Nanobody substitutions at the surface of a DUF4440 domain-containing protein

A tryptophan on a β-strand, next to helices bearing leucines and charged side chains, marks the site considered here on a DUF4440 domain-containing protein from Burkholderiaceae. The binder is a 121-residue nanobody (VHH). All structures, and all judgments of whether a substitution helps or harms binding, are computed rather than measured.

Target sequence: MTTGPDFFDLAHKLEDTRWQLLLNADANALTDLLSDDLQFVHSSGLKDDKTNYLDAVRAGTVIYRSANSRIETVVPLGDESFVASGALKMEATVRGTERSLHSLFMVVWRREQETWRLVAHQTTLLPA

Starting nanobody: QVQLQESGGGLVQAGGSLRLSCAASGRSLSVYNMGWFRQAPGTEREFVAAIRPLLGTTYYADSVKGRFTISIDKAKNTVYLQMNSLKPEDTAVYYCAAEDLLSGSGGYDYWGQGTQVTVSS

Numbering is sequential along each chain and follows no antibody scheme. Initially, binder L102 in CDR3 rests against target D32, L33 and T115 and forms a backbone-to-backbone hydrogen bond with the tryptophan, W116. CDR1 reaches target D26, while CDR2 lies along the helix carrying target D16, Q20 and L21. Each variant is made from the template, meaning the best design so far.

(1) The substitution is S to R at position 105, a CDR3 site with no steady target contact. Computationally, the binder carrying it compares favorably with the starting design and becomes the template. R105 forms a salt bridge with target E114, which probably accounts for the gain. Elsewhere, binder S28 settles against target A29, and binder E99 loses its salt bridge with target K13.

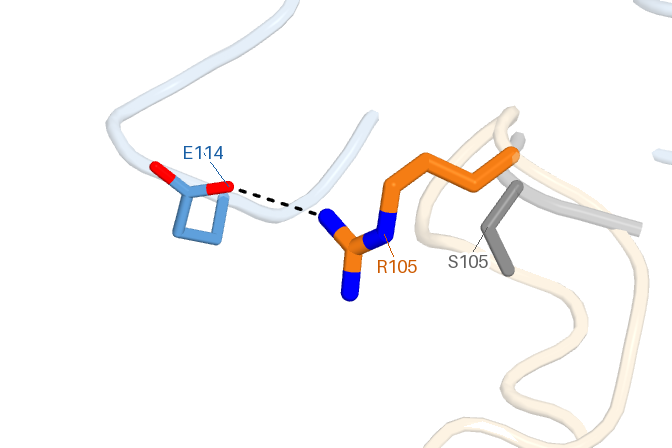
S to R at position 105 beside target E114, with the old side chain gray, the new one orange and the target blue. Here and below, any dashes link polar atoms that lie close in one sampled model; the description keeps to bonds found in a majority of the models.

(2) This variant combines L to Y at position 101 with L to V at position 102. The first leucine contacts target T17, and the second target D32, L33, T115 and W116. With both substitutions in place, predicted binding is far weaker than for the template. No reliable pose emerges, and this variant alone cannot separate the two effects.

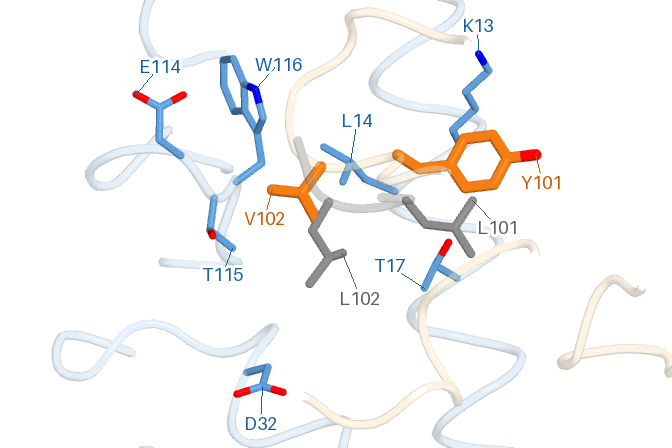
L to Y at position 101 and L to V at position 102, laid onto the template pose near target T17, D32, T115 and W116.

(3) L to V at position 102 is made alone, shortening the side chain that meets target D32, L33 and T115. Its computed effect on binding is strongly detrimental. The new contacts are uncertain, but valine, which branches close to the backbone, probably cannot reach the surface that leucine covers.

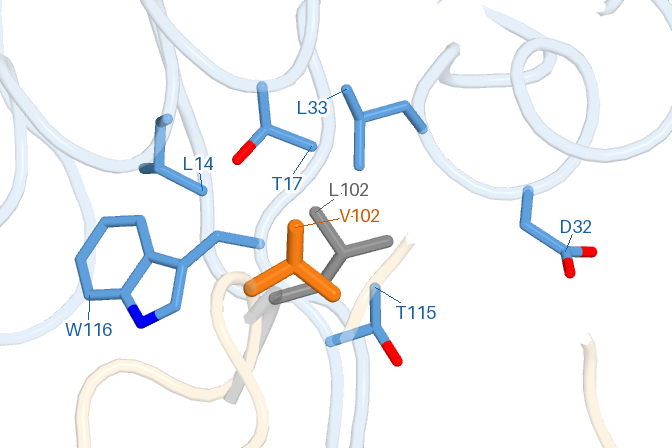
L to V at position 102, with target D32, L33, T115 and W116.

(4) The substitutions are R to N at position 27, S to E at position 103 and R to H at position 105. In the template, R27 of CDR1 grazes target D32 and T115, S103 has a backbone hydrogen bond to target W116, and R105 pairs with target E114. Computationally, this binder compares very unfavorably with the template and cannot be placed with confidence. Removing a positive partner for E114 while adding a negative charge nearby may contribute.

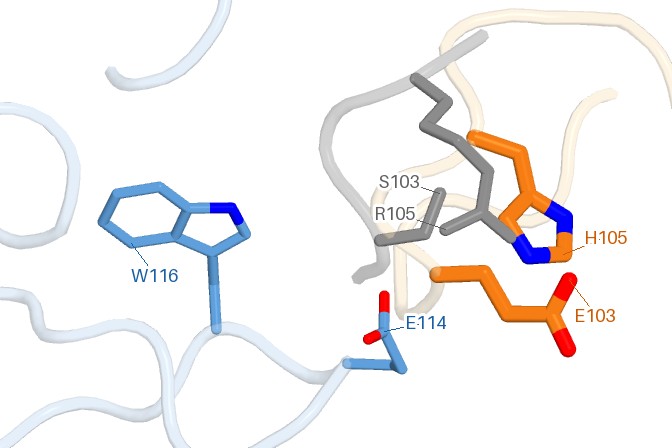
S to E at position 103 and R to H at position 105, with target E114 and W116.

(5) G to P at position 104 replaces a CDR3 glycine that lightly touches target L10 and W116. With proline in place, modelled binding is much weaker than for the template, and the pose is unresolved. Proline restricts the backbone and lacks an amide hydrogen, so it may distort the loop beside W116.

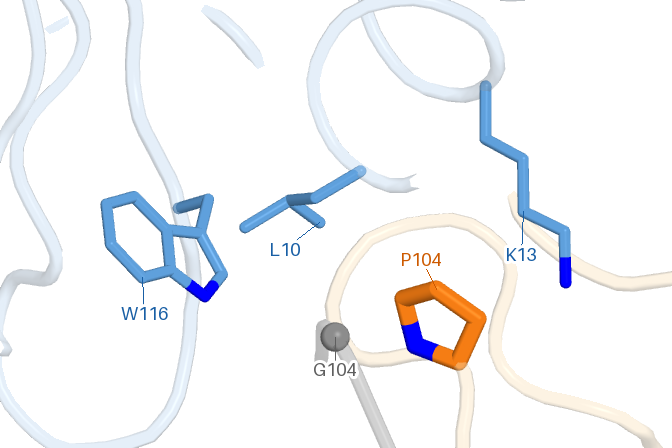
G to P at position 104, with target L10, K13 and W116.

(6) L to Y at position 101 is now made alone, at the leucine resting on target T17. The predicted effect is severely detrimental, and no dependable contacts can be assigned. The larger aromatic ring may fit poorly against the target helix. Either substitution in variant 2 is thus sufficient for a large loss.

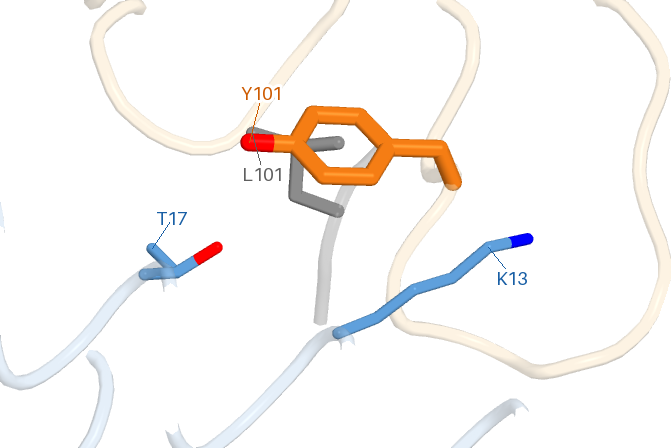
L to Y at position 101, with target K13 and T17.

(7) R to T at position 27 accompanies two CDR2 substitutions, R to E at position 52 and L to D at position 54. R27 skims target D32 and T115, R52 forms a salt bridge with target D16, and L54 lies on target Q20 and L21. Computationally, the binder fares far worse than the template, with no well-defined pose. Plausibly, the new carboxylates repel D16 and sacrifice nonpolar packing, although no substitution is isolated.

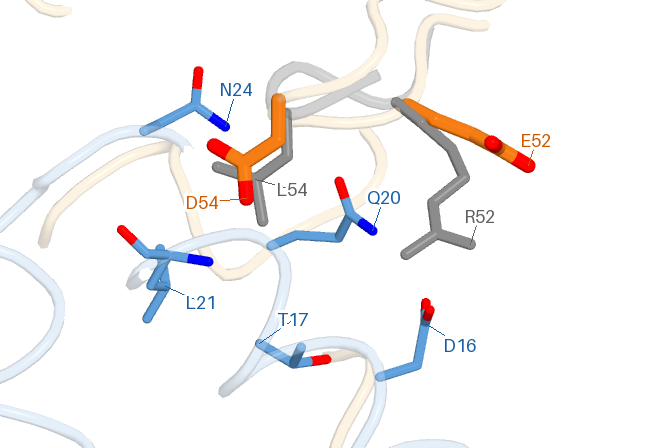
R to E at position 52 and L to D at position 54, overlaid on the template pose near target D16, Q20 and L21.

(8) This variant pairs R to Y at position 27, at the margin of target D32 and T115, with L to R at position 101, against target T17. With both in place, binding is expected to be far weaker than for the template. The geometry is uncertain. As in variant 6, a compact aliphatic residue may suit position 101, but the CDR1 substitution could also matter.

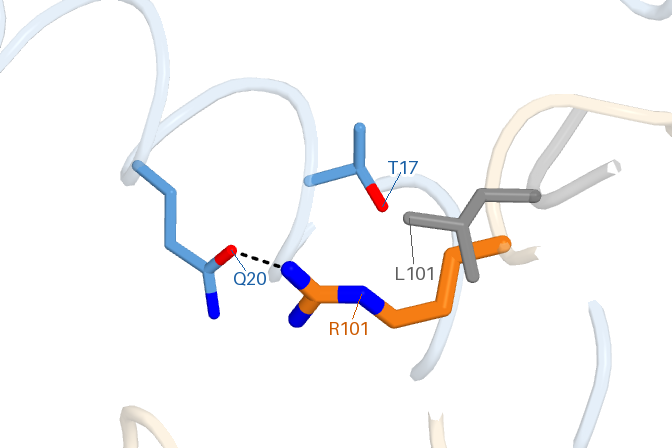
L to R at position 101, with target T17 and Q20.

(9) The substitutions are S to N at position 30, V to M at position 31 and G to I at position 104. In CDR1, S30 hydrogen-bonds to target D26 and V31 brushes target L21 and A29, while G104 just reaches target L10 and W116. Their joint effect on computed binding is strongly detrimental, leaving no trustworthy pose. All three residues grow, so crowding is possible, but its location is unknown.

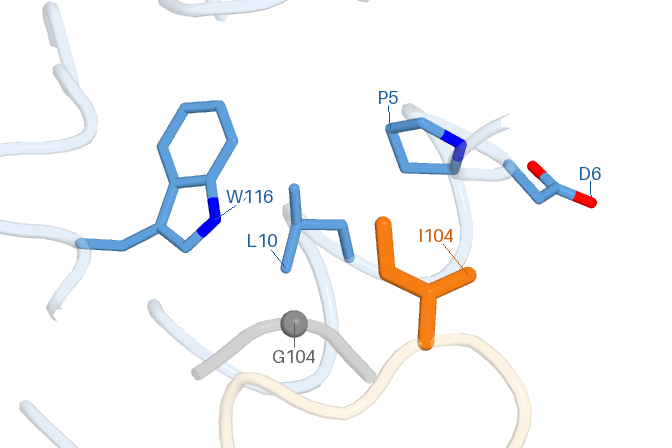
G to I at position 104, laid onto the template pose near target P5, L10 and W116.

(10) G to L at position 104 adds a nonpolar side chain where glycine makes marginal contact with target L10 and W116. Computationally, this binder compares very poorly with the template and has no confident placement. Despite the nonpolar neighbors, a bulky hydrophobic group appears unsuited to this position.

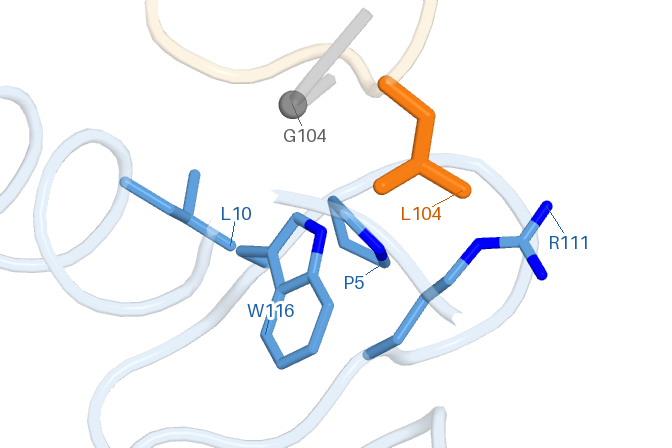
G to L at position 104, with target P5, L10, R111 and W116.

(11) L to V at position 29 is combined with G to D at position 104. L29 in CDR1 has no persistent target contact, and G104 grazes target L10 and W116. With the pair in place, predicted binding is stronger than for the template, and both are carried forward. D104 packs against target P5, L10 and W116, hydrogen-bonds to W116 and forms a salt bridge with target R111. Binder S103 gains a backbone hydrogen bond to target K13, whereas V29 makes no steady contact. Aspartate may satisfy polar partners that leucine could not, although an indirect contribution from V29 cannot be excluded.

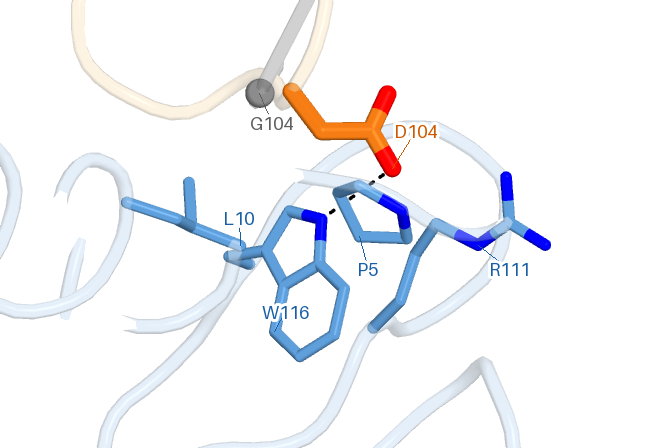
G to D at position 104, with target P5, L10, R111 and W116.

(12) This variant carries R to K at position 27, L to F at position 55 and L to F at position 102. R27 lightly touches target D32 and T115, L55 rests on target Q20, and L102 sits against target D32, L33 and T115. The modelled effect on binding is highly detrimental, and the new contacts are unresolved. Phenylalanine may be too bulky at position 102, but the other substitutions could share responsibility.

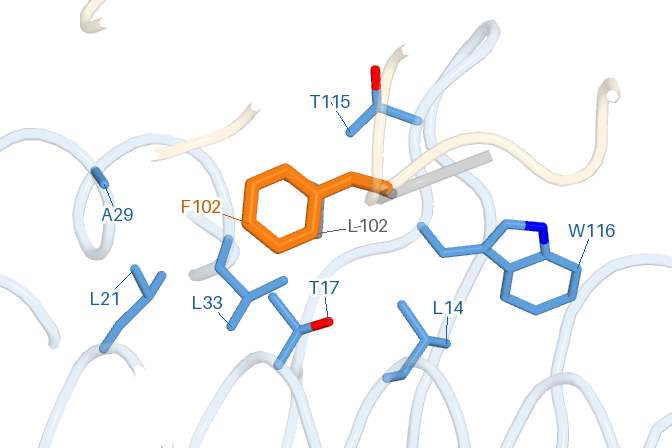
L to F at position 102, with target L14, L33, T115 and W116.

(13) The substitutions are V to T at position 31, R to K at position 52 and L to K at position 55. V31 skims target L21, A29 and D32, R52 by now has no steady target contact, and L55 lies on target Q20. Computationally, the binder carrying all three compares favorably with the template and replaces it. T31 packs against target A29, K52 has no steady partner, and K55 forms a salt bridge with target D16. Restoring a positive partner for D16 is a plausible benefit, as is closer CDR1 packing, but their shares cannot be separated.

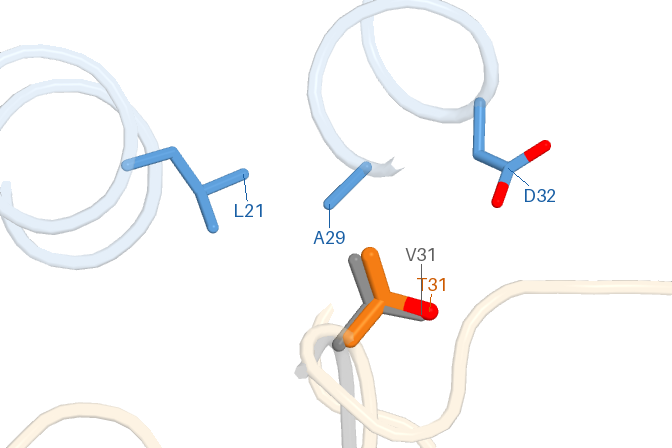
V to T at position 31, with target L21, A29 and D32.

(14) D to N at position 100 joins L to V at position 102. D100 in CDR3 only brushes target K13, while L102 retains its contacts with target D32, L33, T115 and W116. With these substitutions in place, predicted binding is far weaker than for the template, without a reliable pose. Valine alone sufficed for such a loss in variant 3, so little can be inferred about N100.

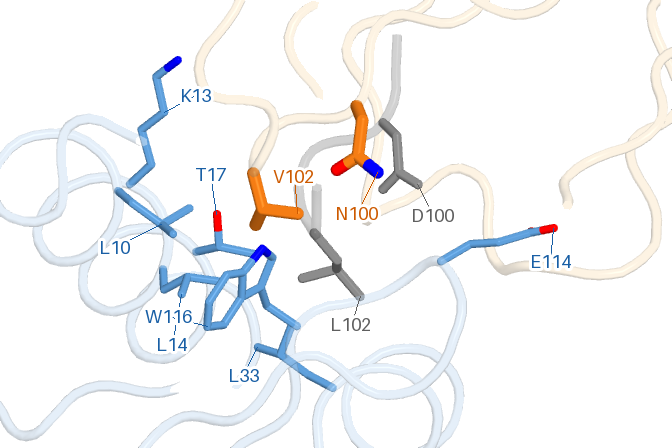
D to N at position 100 and L to V at position 102, with target K13, L33 and W116.

(15) CDR3 receives L to G at position 101, L to R at position 102 and D to L at position 104. L101 now grazes target K13, L14 and T17, and L102 meets target D32, L33 and T115. D104 lies against target P5 and L10 and hydrogen-bonds to target W116. The computed effect is strongly detrimental, with no dependable placement. Losing both leucines and the aspartate probably disrupts the loop's fit, consistent with earlier variants at these positions.

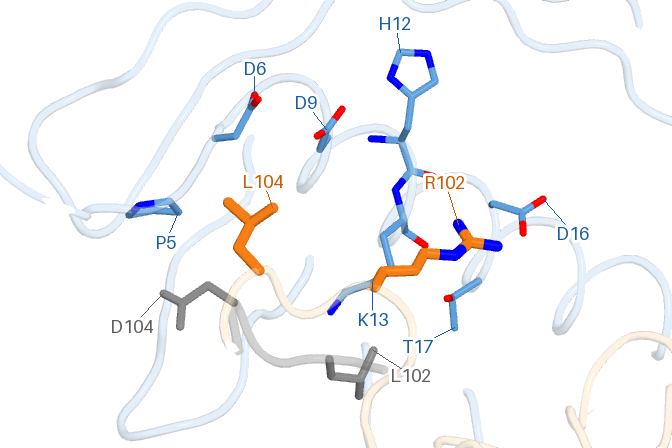
L to R at position 102 and D to L at position 104, overlaid on the template pose with target P5, K13, D16 and T17.

(16) CDR1 receives R to F at position 27 and S to P at position 30. In this template, R27 lies against target D32 and hydrogen-bonds to target T115, and S30 hydrogen-bonds to target D26. Computationally, the binder compares very unfavorably with the template, and its pose is uncertain. Neither new side chain can donate a hydrogen bond, which may explain the loss, and proline could also reshape the loop.

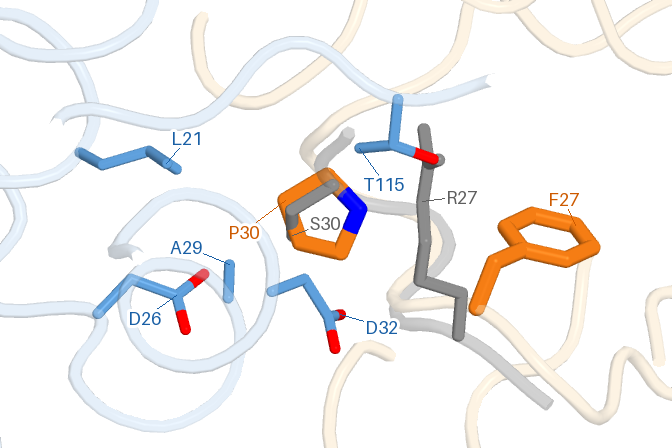
R to F at position 27 and S to P at position 30, laid onto the template pose near target D26, D32 and T115.

(17) The substitutions are S to E at position 28, L to V at position 102 and S to H at position 103. S28 contacts target A29 and has a backbone hydrogen bond to target D32. L102 occupies its site beside target L33, and S103 has a backbone hydrogen bond to target K13. With all three in place, binding is expected to be much weaker than for the template, and no contacts can be confidently assigned. V102 could explain this alone, although E28 may also repel target D32.

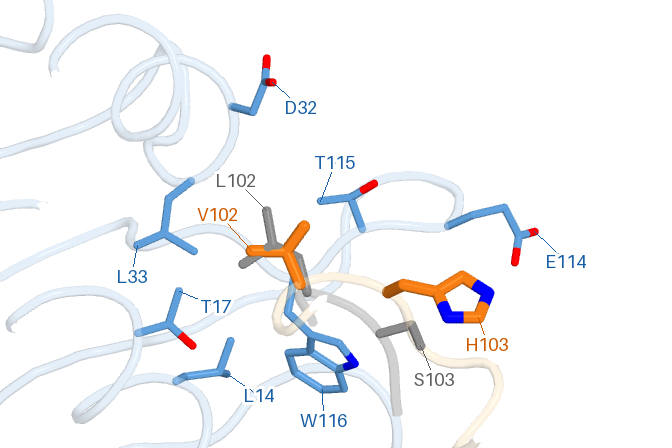
L to V at position 102 and S to H at position 103, with target D32, L33, T115 and W116.

The best design overall is variant 13, whose predicted binding is far better than that of the starting nanobody. It carries the new residues V29, T31, K52, K55, D104 and R105, and its interface is modelled with moderate confidence.

Final nanobody: QVQLQESGGGLVQAGGSLRLSCAASGRSVSTYNMGWFRQAPGTEREFVAAIKPLKGTTYYADSVKGRFTISIDKAKNTVYLQMNSLKPEDTAVYYCAAEDLLSDRGGYDYWGQGTQVTVSS

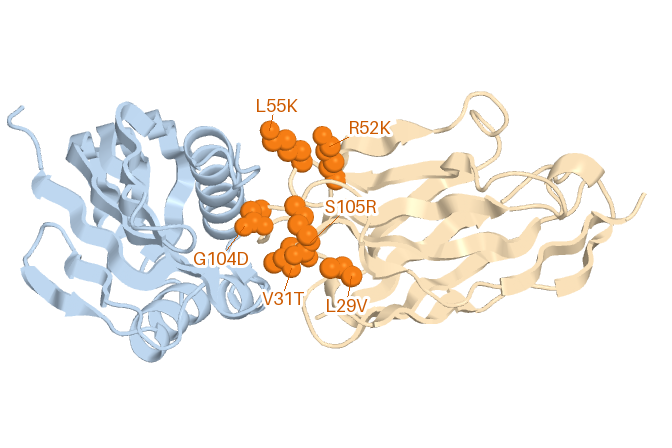
The final complex, with the target pale blue, the binder pale orange and side chains that differ from the start shown as orange spheres.

The predictions favor a binder whose CDR3 pairs with the backbone of target W116 and sets a leucine at position 102 against target D32, L33 and T115. They also favor leucine at position 101 and arginine at position 105, opposite target E114. Aspartate at position 104, introduced together with V29, offers packing against target P5 and L10 and a hydrogen bond to W116, although its salt bridge with target R111 is absent from the final model. Around this core, the preferred design uses polar CDR1 residues (R27, S28, S30 and T31) against target D26, A29, D32 and T115. In CDR2, it places nonpolar L54 on target T17, Q20 and L21, and positive K55 beside target D16.

The clearest substitutions to avoid, each predicted to be damaging alone, are valine at position 102, tyrosine at position 101, and proline or leucine at position 104. Acidic residues at positions 52 and 54, and loss of the hydrogen-bonding side chains at positions 27 and 30, are also disfavored, though only on the evidence of combined substitutions.